Designing an antibody against a polyketide cyclase family protein

The starting design is an antibody Fv modelled against a Terrabacteria protein of the polyketide cyclase / dehydrase and lipid transport family. All structures and binding outcomes here come from computation, not experiment.

Target sequence: MYEFGESTVIRADLSAVWDTVTDVSAWPAWDPHEQQARLDGPFATGTTGWSKPRGGPATTWRLTEVVPRRRWASECDLPGGTLSGVTAYEPLDDRRIRCTKTIRVTGPLTPLFRFYFARRIRRDMLKTWAALETRSA

Starting design: VH: EVQLVESGAEVKKPGSSVKVSCKASGYIFLNYPLHWVRQAPGQGLEWMGGIIPILDLAYYAQKFQGRVTITADESTSTAYMELSSLRSEDTAVYYCARYNNSDETVEDVWGQGTTVTVSS VL: QSALTQPASVSGSLGQSVTISCTGTSSDLGDDDFVSWYQQHPGKAPNLMIYETDRASGVSNRFSGSKSGNTASLTISGLQAEDEADYYCSSEVSFDYVVFGGGTKLTVL

The predicted pose of the binder on its target:
Amino acid sequence: MYEFGESTVIRADLSAVWDTVTDVSAWPAWDPHEQQARLDGPFATGTTGWSKPRGGPATTWRLTEVVPRRRWASECDLPGGTLSGVTAYEPLDDRRIRCTKTIRVTGPLTPLFRFYFARRIRRDMLKTWAALETRSA
Amino acid sequence: EVQLVESGAEVKKPGSSVKVSCKASGYIFLNYPLHWVRQAPGQGLEWMGGIIPILDLAYYAQKFQGRVTITADESTSTAYMELSSLRSEDTAVYYCARYNNSDETVEDVWGQGTTVTVSS
Amino acid sequence: QSALTQPASVSGSLGQSVTISCTGTSSDLGDDDFVSWYQQHPGKAPNLMIYETDRASGVSNRFSGSKSGNTASLTISGLQAEDEADYYCSSEVSFDYVVFGGGTKLTVL
Repeated sequence: MYEFGESTVIRADLSAVWDTVTDVSAWPAWDPHEQQARLDGPFATGTTGWSKPRGGPATTWRLTEVVPRRRWASECDLPGGTLSGVTAYEPLDDRRIRCTKTIRVTGPLTPLFRFYFARRIRRDMLKTWAALETRSA
Repeated sequence: EVQLVESGAEVKKPGSSVKVSCKASGYIFLNYPLHWVRQAPGQGLEWMGGIIPILDLAYYAQKFQGRVTITADESTSTAYMELSSLRSEDTAVYYCARYNNSDETVEDVWGQGTTVTVSS
Repeated sequence: QSALTQPASVSGSLGQSVTISCTGTSSDLGDDDFVSWYQQHPGKAPNLMIYETDRASGVSNRFSGSKSGNTASLTISGLQAEDEADYYCSSEVSFDYVVFGGGTKLTVL
């Protein structure tokens, strides 16, 4: 099992951030790393989503936790393992939010993430949050 | 000790193909991408493409798309690069390289290079 | 033509510092791209010196890398005779798109 992530502070309204991230079908309009995305129901635990990221395969995933305006988690299958993520939003004051995302990898692809993809994925998290800040301003 | 050992030098005629091998040892071959880089005499480095062996996923620089095929054989821990329709400007040293970009360790390992000479 | 532009040559005296530049477009050398620096002595394979700002295993702290805007820089302080070599920058724009600079010959005077 391998765990990695990033954290940053953005200047945005928390409710606007939450509305932006929970509108999954709109992700391609602002997130530079998403080409297509959809959610097959409400943004709630148990709902299945699908997305096609730039530079990666289309993936079916499932929401595993949703706490409004605080955090959400998802999980998808990898060959012989899982890829899961938890995104959290901590309001620091009326205008600043600490965003944290933690990814956990299990199974035979773990070394590929550890030795090669994790740095790119962490960099991409920062880009996504910069775009989220702009979108939610 | 991590090593990449490439196949020996080759002399080829224009229009033919060459297949260079890169045998890995000292690490788990499937766990790392492996890239191919060439260098013509007196010239700089040129990225050709690579492979992620565990995914059997090859990818190519646009310049070489359609002429290069990169494969891997996990049973022998060996990657291959095949360049077809050779021209004199394909005369170069061909390197394979493995990257490790983890937070704990930054390093790569390069093969010794395979000289390919294309002449009539 | 190389996607990344480096000076063809630079020189410096023993014990001095030298900086080698590497410039690209915002799509080839931007904030999100990973820049590396390689040293190559004649007849040898390249050797990774710097990945972003991290020195590769065994590389002297005389070598440092930085990036500002669309320009990356390799600085070598305390020049030694063995630093005389060719130096290449590279940019990993994505896992399947990597570009190299044209190379810089460093002469130690």

The antibody, numbered sequentially along each chain, sits on a mostly helical surface. Its heavy-chain loops cover a hydrophobic stretch that includes target L109, P111, L112, F115, Y116 and F117. Acidic residues from both chains meet the neighbouring basic residues, among them target R114, R119, R122, R123 and K127. Each new design is made from, and compared with, the best design so far.

The first design changes heavy-chain I to V at position 52 and Y to F at position 99. Predicted binding is greatly weakened. Heavy-chain I52 rests against target L112 and F117, while heavy-chain Y99 has no stable contact. The shorter valine may cover that patch poorly, but the new complex cannot be modelled reliably, and either edit could be responsible.

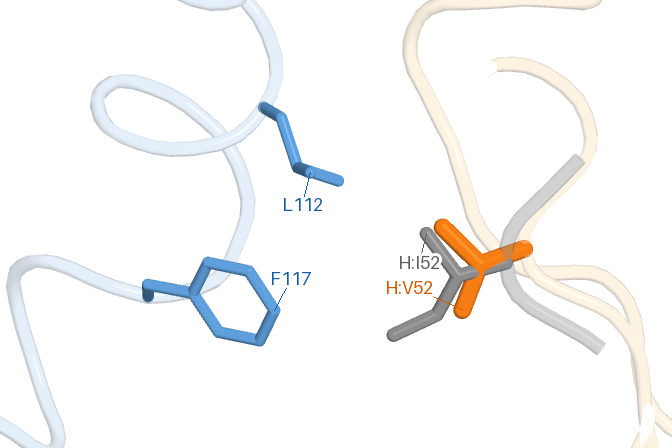
Heavy-chain I to V at position 52, with the old side chain gray, the new one orange, and target L112 and F117 blue. Dashes in these pictures mark polar contacts in a single prediction; some don't hold up in repeat predictions, and the text doesn't count them.

Next come light-chain D to W at position 33 and V to W at position 93, which leave predicted affinity about unchanged. Light-chain W33 finds no lasting partner. Light-chain W93 lies against target H33 and R54, and its backbone hydrogen bond moves from target R120 to R123. Light-chain E52 loses its salt bridge to target R123, so gains and losses may cancel. Neither edit is kept.

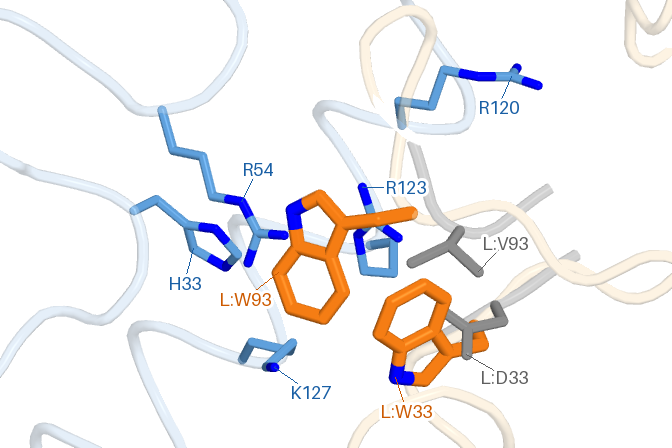
Light-chain D to W at position 33 and V to W at position 93, with target H33, R54, R120, R123 and K127.

With heavy-chain H to Y at position 35 and V to Y at position 106, computed binding goes down sharply. The first edit gives up a faint contact with target Y116, and the second adds packing and a hydrogen bond to target R119. However, heavy-chain N101 and S102 lose their backbone hydrogen bonds to that arginine, possibly a poor exchange.

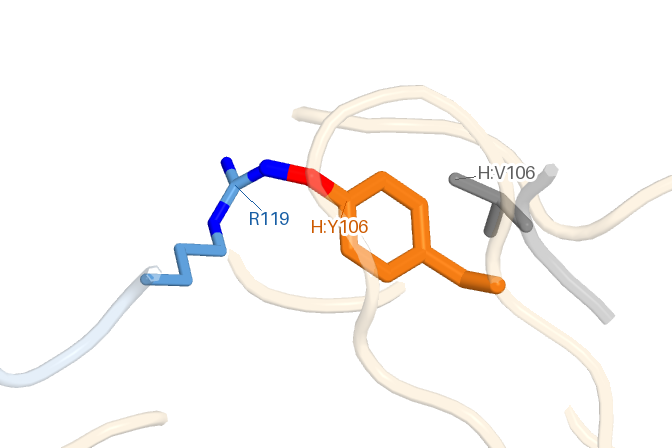
Heavy-chain V to Y at position 106, with target R119.

Per the model, heavy-chain N to R at position 101 with D to E at position 103 enhances recognition of the target. Heavy-chain R101 keeps the backbone hydrogen bonds to target F115 and R119 and adds packing against target Y116. Arginine's long chain and flat, charged tip suit an aromatic neighbour. Heavy-chain E103 only grazes target R119 and R122, where aspartate made salt bridges. This design alone cannot separate the edits, and both carry forward.

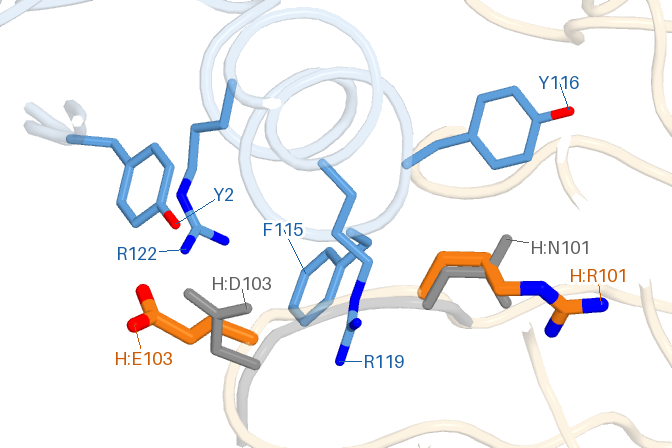
Heavy-chain N to R at position 101 and D to E at position 103, with target Y2, F115, Y116, R119 and R122.

Introducing heavy-chain I to F at position 52 raises predicted affinity. The ring keeps isoleucine's contacts with target L112 and F117 and also reaches Y116, while heavy-chain I54 shifts from target P108 to P111 and L112. A broader hydrophobic face probably fits this patch better, even though heavy-chain P33 and Y99 give up some packing. The edit joins the best design so far.

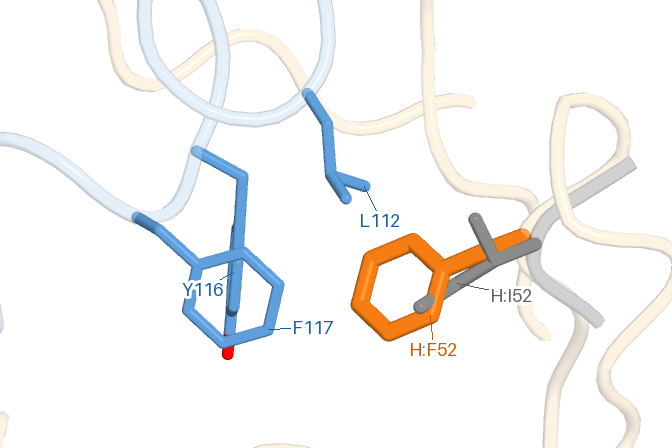
Heavy-chain I to F at position 52, with target L112, Y116 and F117.

Heavy-chain F to N at position 52 with R to Q at position 101 gives a much worse predicted binder. No reliable placement emerges, so the new contacts are unknown. A plausible reading is that smaller polar side chains cannot replace the packing around target L112, Y116 and F117.

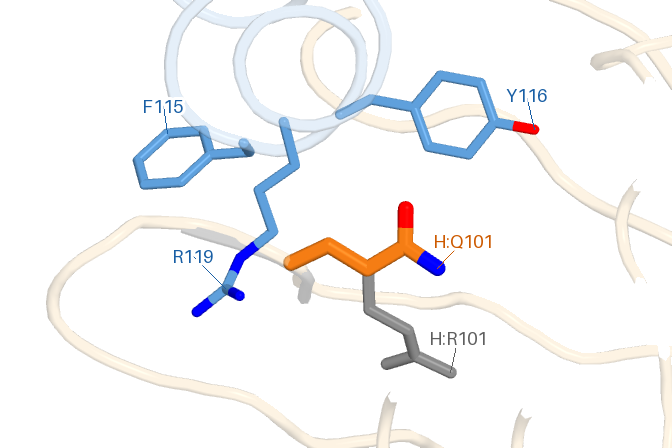
Heavy-chain R to Q at position 101, with target F115, Y116 and R119.

For light-chain D to W at position 31 and E to L at position 92, the prediction is greatly weakened binding. Tryptophan loses the backbone hydrogen bond to target R123. Leucine still touches target Y116, but cannot make glutamate's hydrogen bond to it or its salt bridge to target R120. These polar losses may explain the drop, though each edit's share is unknown.

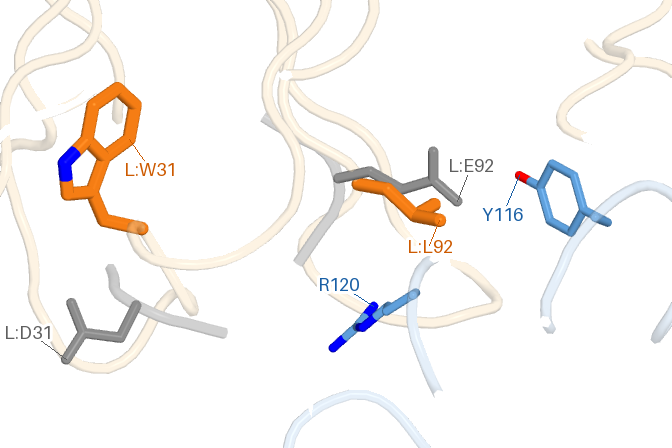
Light-chain D to W at position 31 and E to L at position 92, with target Y116 and R120 and the old binder overlaid on the new pose.

Changing heavy-chain N to D at position 31 keeps modelled affinity about the same. Both side chains lie against target P111 and F115, suggesting that their similar shape matters more here than charge. The asparagine stays.

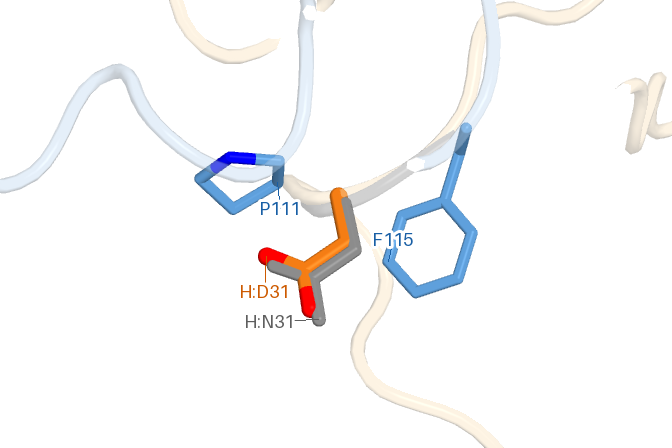
Heavy-chain N to D at position 31, with target P111 and F115.

With heavy-chain R to K at position 101, predicted binding goes down. Lysine preserves the charge and the backbone hydrogen bonds to target F115 and R119, but loses the packing against target Y116. Positive charge alone appears insufficient.

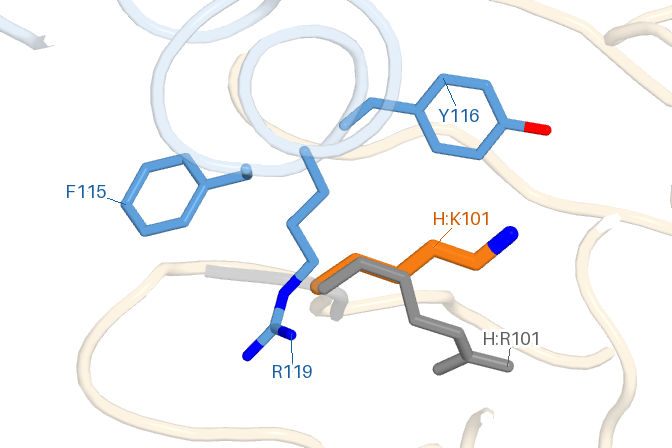
Heavy-chain R to K at position 101, with target F115, Y116 and R119.

According to the model, light-chain F to Q at position 34 impairs recognition. Phenylalanine lies against target R119, R120 and R123, whereas glutamine retains only R120. A flat ring probably offers these arginines a better surface than a flexible amide does.

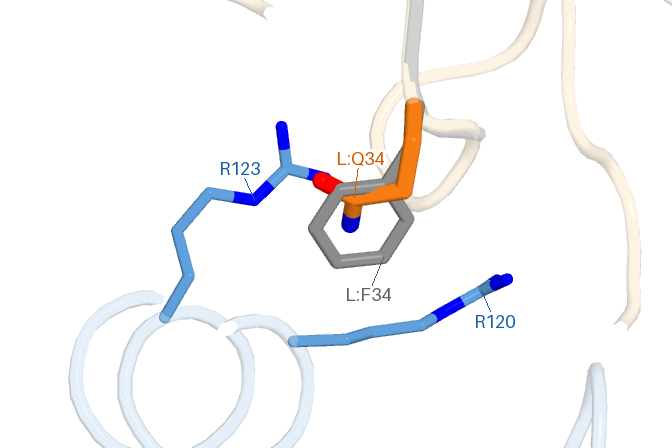
Light-chain F to Q at position 34, with target R120 and R123 and the old binder overlaid on the new pose.

Introducing heavy-chain I to F at position 54 and light-chain F to Y at position 34 greatly lowers expected affinity. Heavy-chain F54 touches target P108 and L109 but leaves P111 and L112. Light-chain Y34 gains a hydrogen bond to the backbone of target R120 but leaves R119. Light-chain F95 also loses target Y116 and F117, so the added bulk at one or both sites may disturb the wider fit.

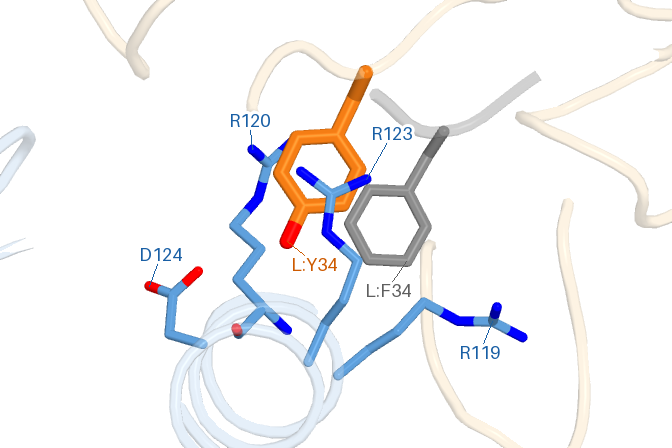
Light-chain F to Y at position 34, with target R119, R120, R123 and D124.

Heavy-chain R to N at position 101 makes a far worse binder in the model. As with lysine, the backbone hydrogen bonds survive and the packing against target Y116 disappears. Light-chain F95 also loses target F117. Because this edit alone restores the starting residue, it suggests that arginine contributed to the earlier paired gain.

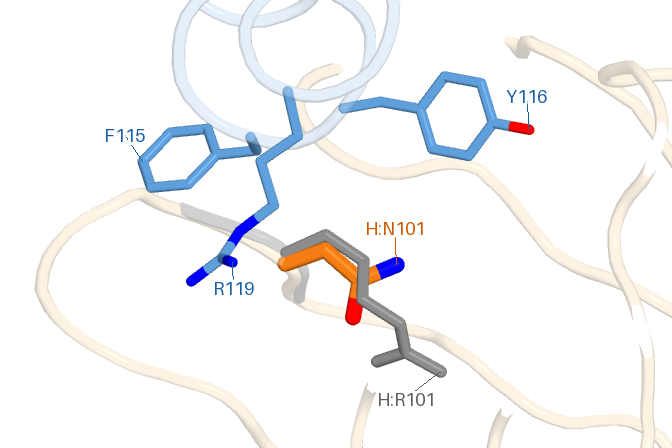
Heavy-chain R to N at position 101, with target F115, Y116 and R119.

For light-chain D to E at position 31, predicted binding is essentially unchanged. The residue trades a backbone hydrogen bond to target R123 for a salt bridge with target K127. Light-chain D33 picks up a backbone bond to target R123, while heavy-chain E104 loses its salt bridge to target R114. The exchanges seem to balance, and the edit is not kept.

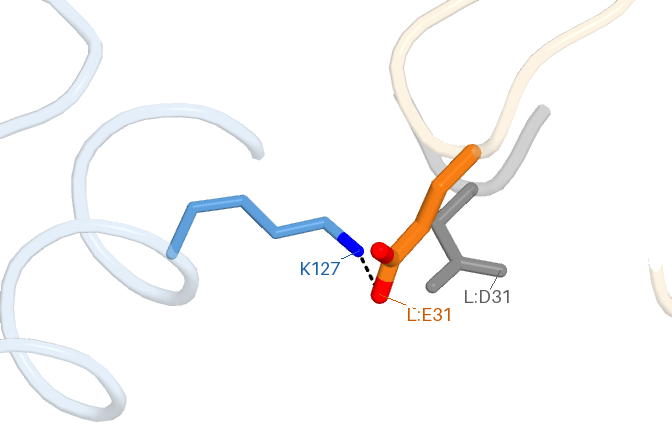
Light-chain D to E at position 31, with target K127.

Changing heavy-chain Y to F at position 99 and N to Y at position 100 lowers computed affinity steeply. The new rings meet target Y116 and F115, respectively, where the old residues made little contact. Meanwhile heavy-chain N31, I54 and L55 lose their respective contacts with target F115, P111 and L112. The new packing may come at the expense of the neighbouring loops.

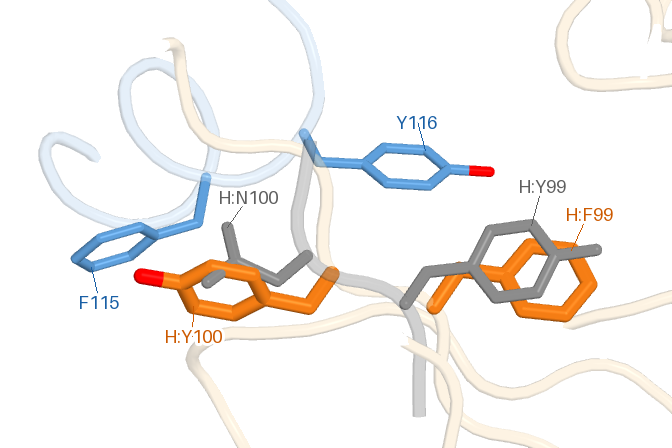
Heavy-chain Y to F at position 99 and N to Y at position 100, with target F115 and Y116.

The best design overall carries heavy-chain I to F at position 52, N to R at position 101 and D to E at position 103. It is predicted to bind far better than the start. Its interface is modelled with confidence, and in it heavy-chain E103 forms a salt bridge with target R122.

Final design: VH: EVQLVESGAEVKKPGSSVKVSCKASGYIFLNYPLHWVRQAPGQGLEWMGGIFPILDLAYYAQKFQGRVTITADESTSTAYMELSSLRSEDTAVYYCARYNRSEETVEDVWGQGTTVTVSS VL: QSALTQPASVSGSLGQSVTISCTGTSSDLGDDDFVSWYQQHPGKAPNLMIYETDRASGVSNRFSGSKSGNTASLTISGLQAEDEADYYCSSEVSFDYVVFGGGTKLTVL

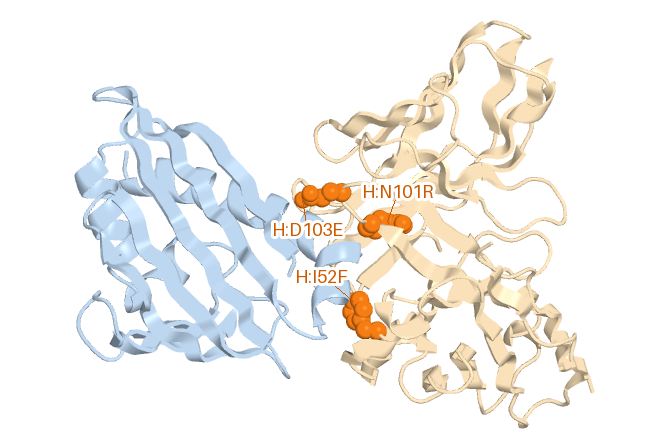
The whole final complex, with the target pale blue, the binder pale orange and the side chains that differ from the start as orange spheres.

The predictions favor a binder that fits closely around target L112, F115, Y116 and F117. That means phenylalanine at heavy-chain position 52 and arginine at heavy-chain position 101, both reaching target Y116, with aliphatic heavy-chain I54 and L55 alongside. For the basic patch at target R119, R120 and R123, they favor phenylalanine at light-chain position 34. Acidic light-chain E52, D54 and E92 supply salt bridges there, although their individual value is untested.

The predictions argue against lysine or asparagine at heavy-chain position 101 and glutamine at light-chain position 34. They also counsel caution with extra aromatic bulk, since paired edits that add it are at best neutral and tend to cost existing contacts. Conservative swaps at position 31 of either chain are tolerated but bring no predicted gain.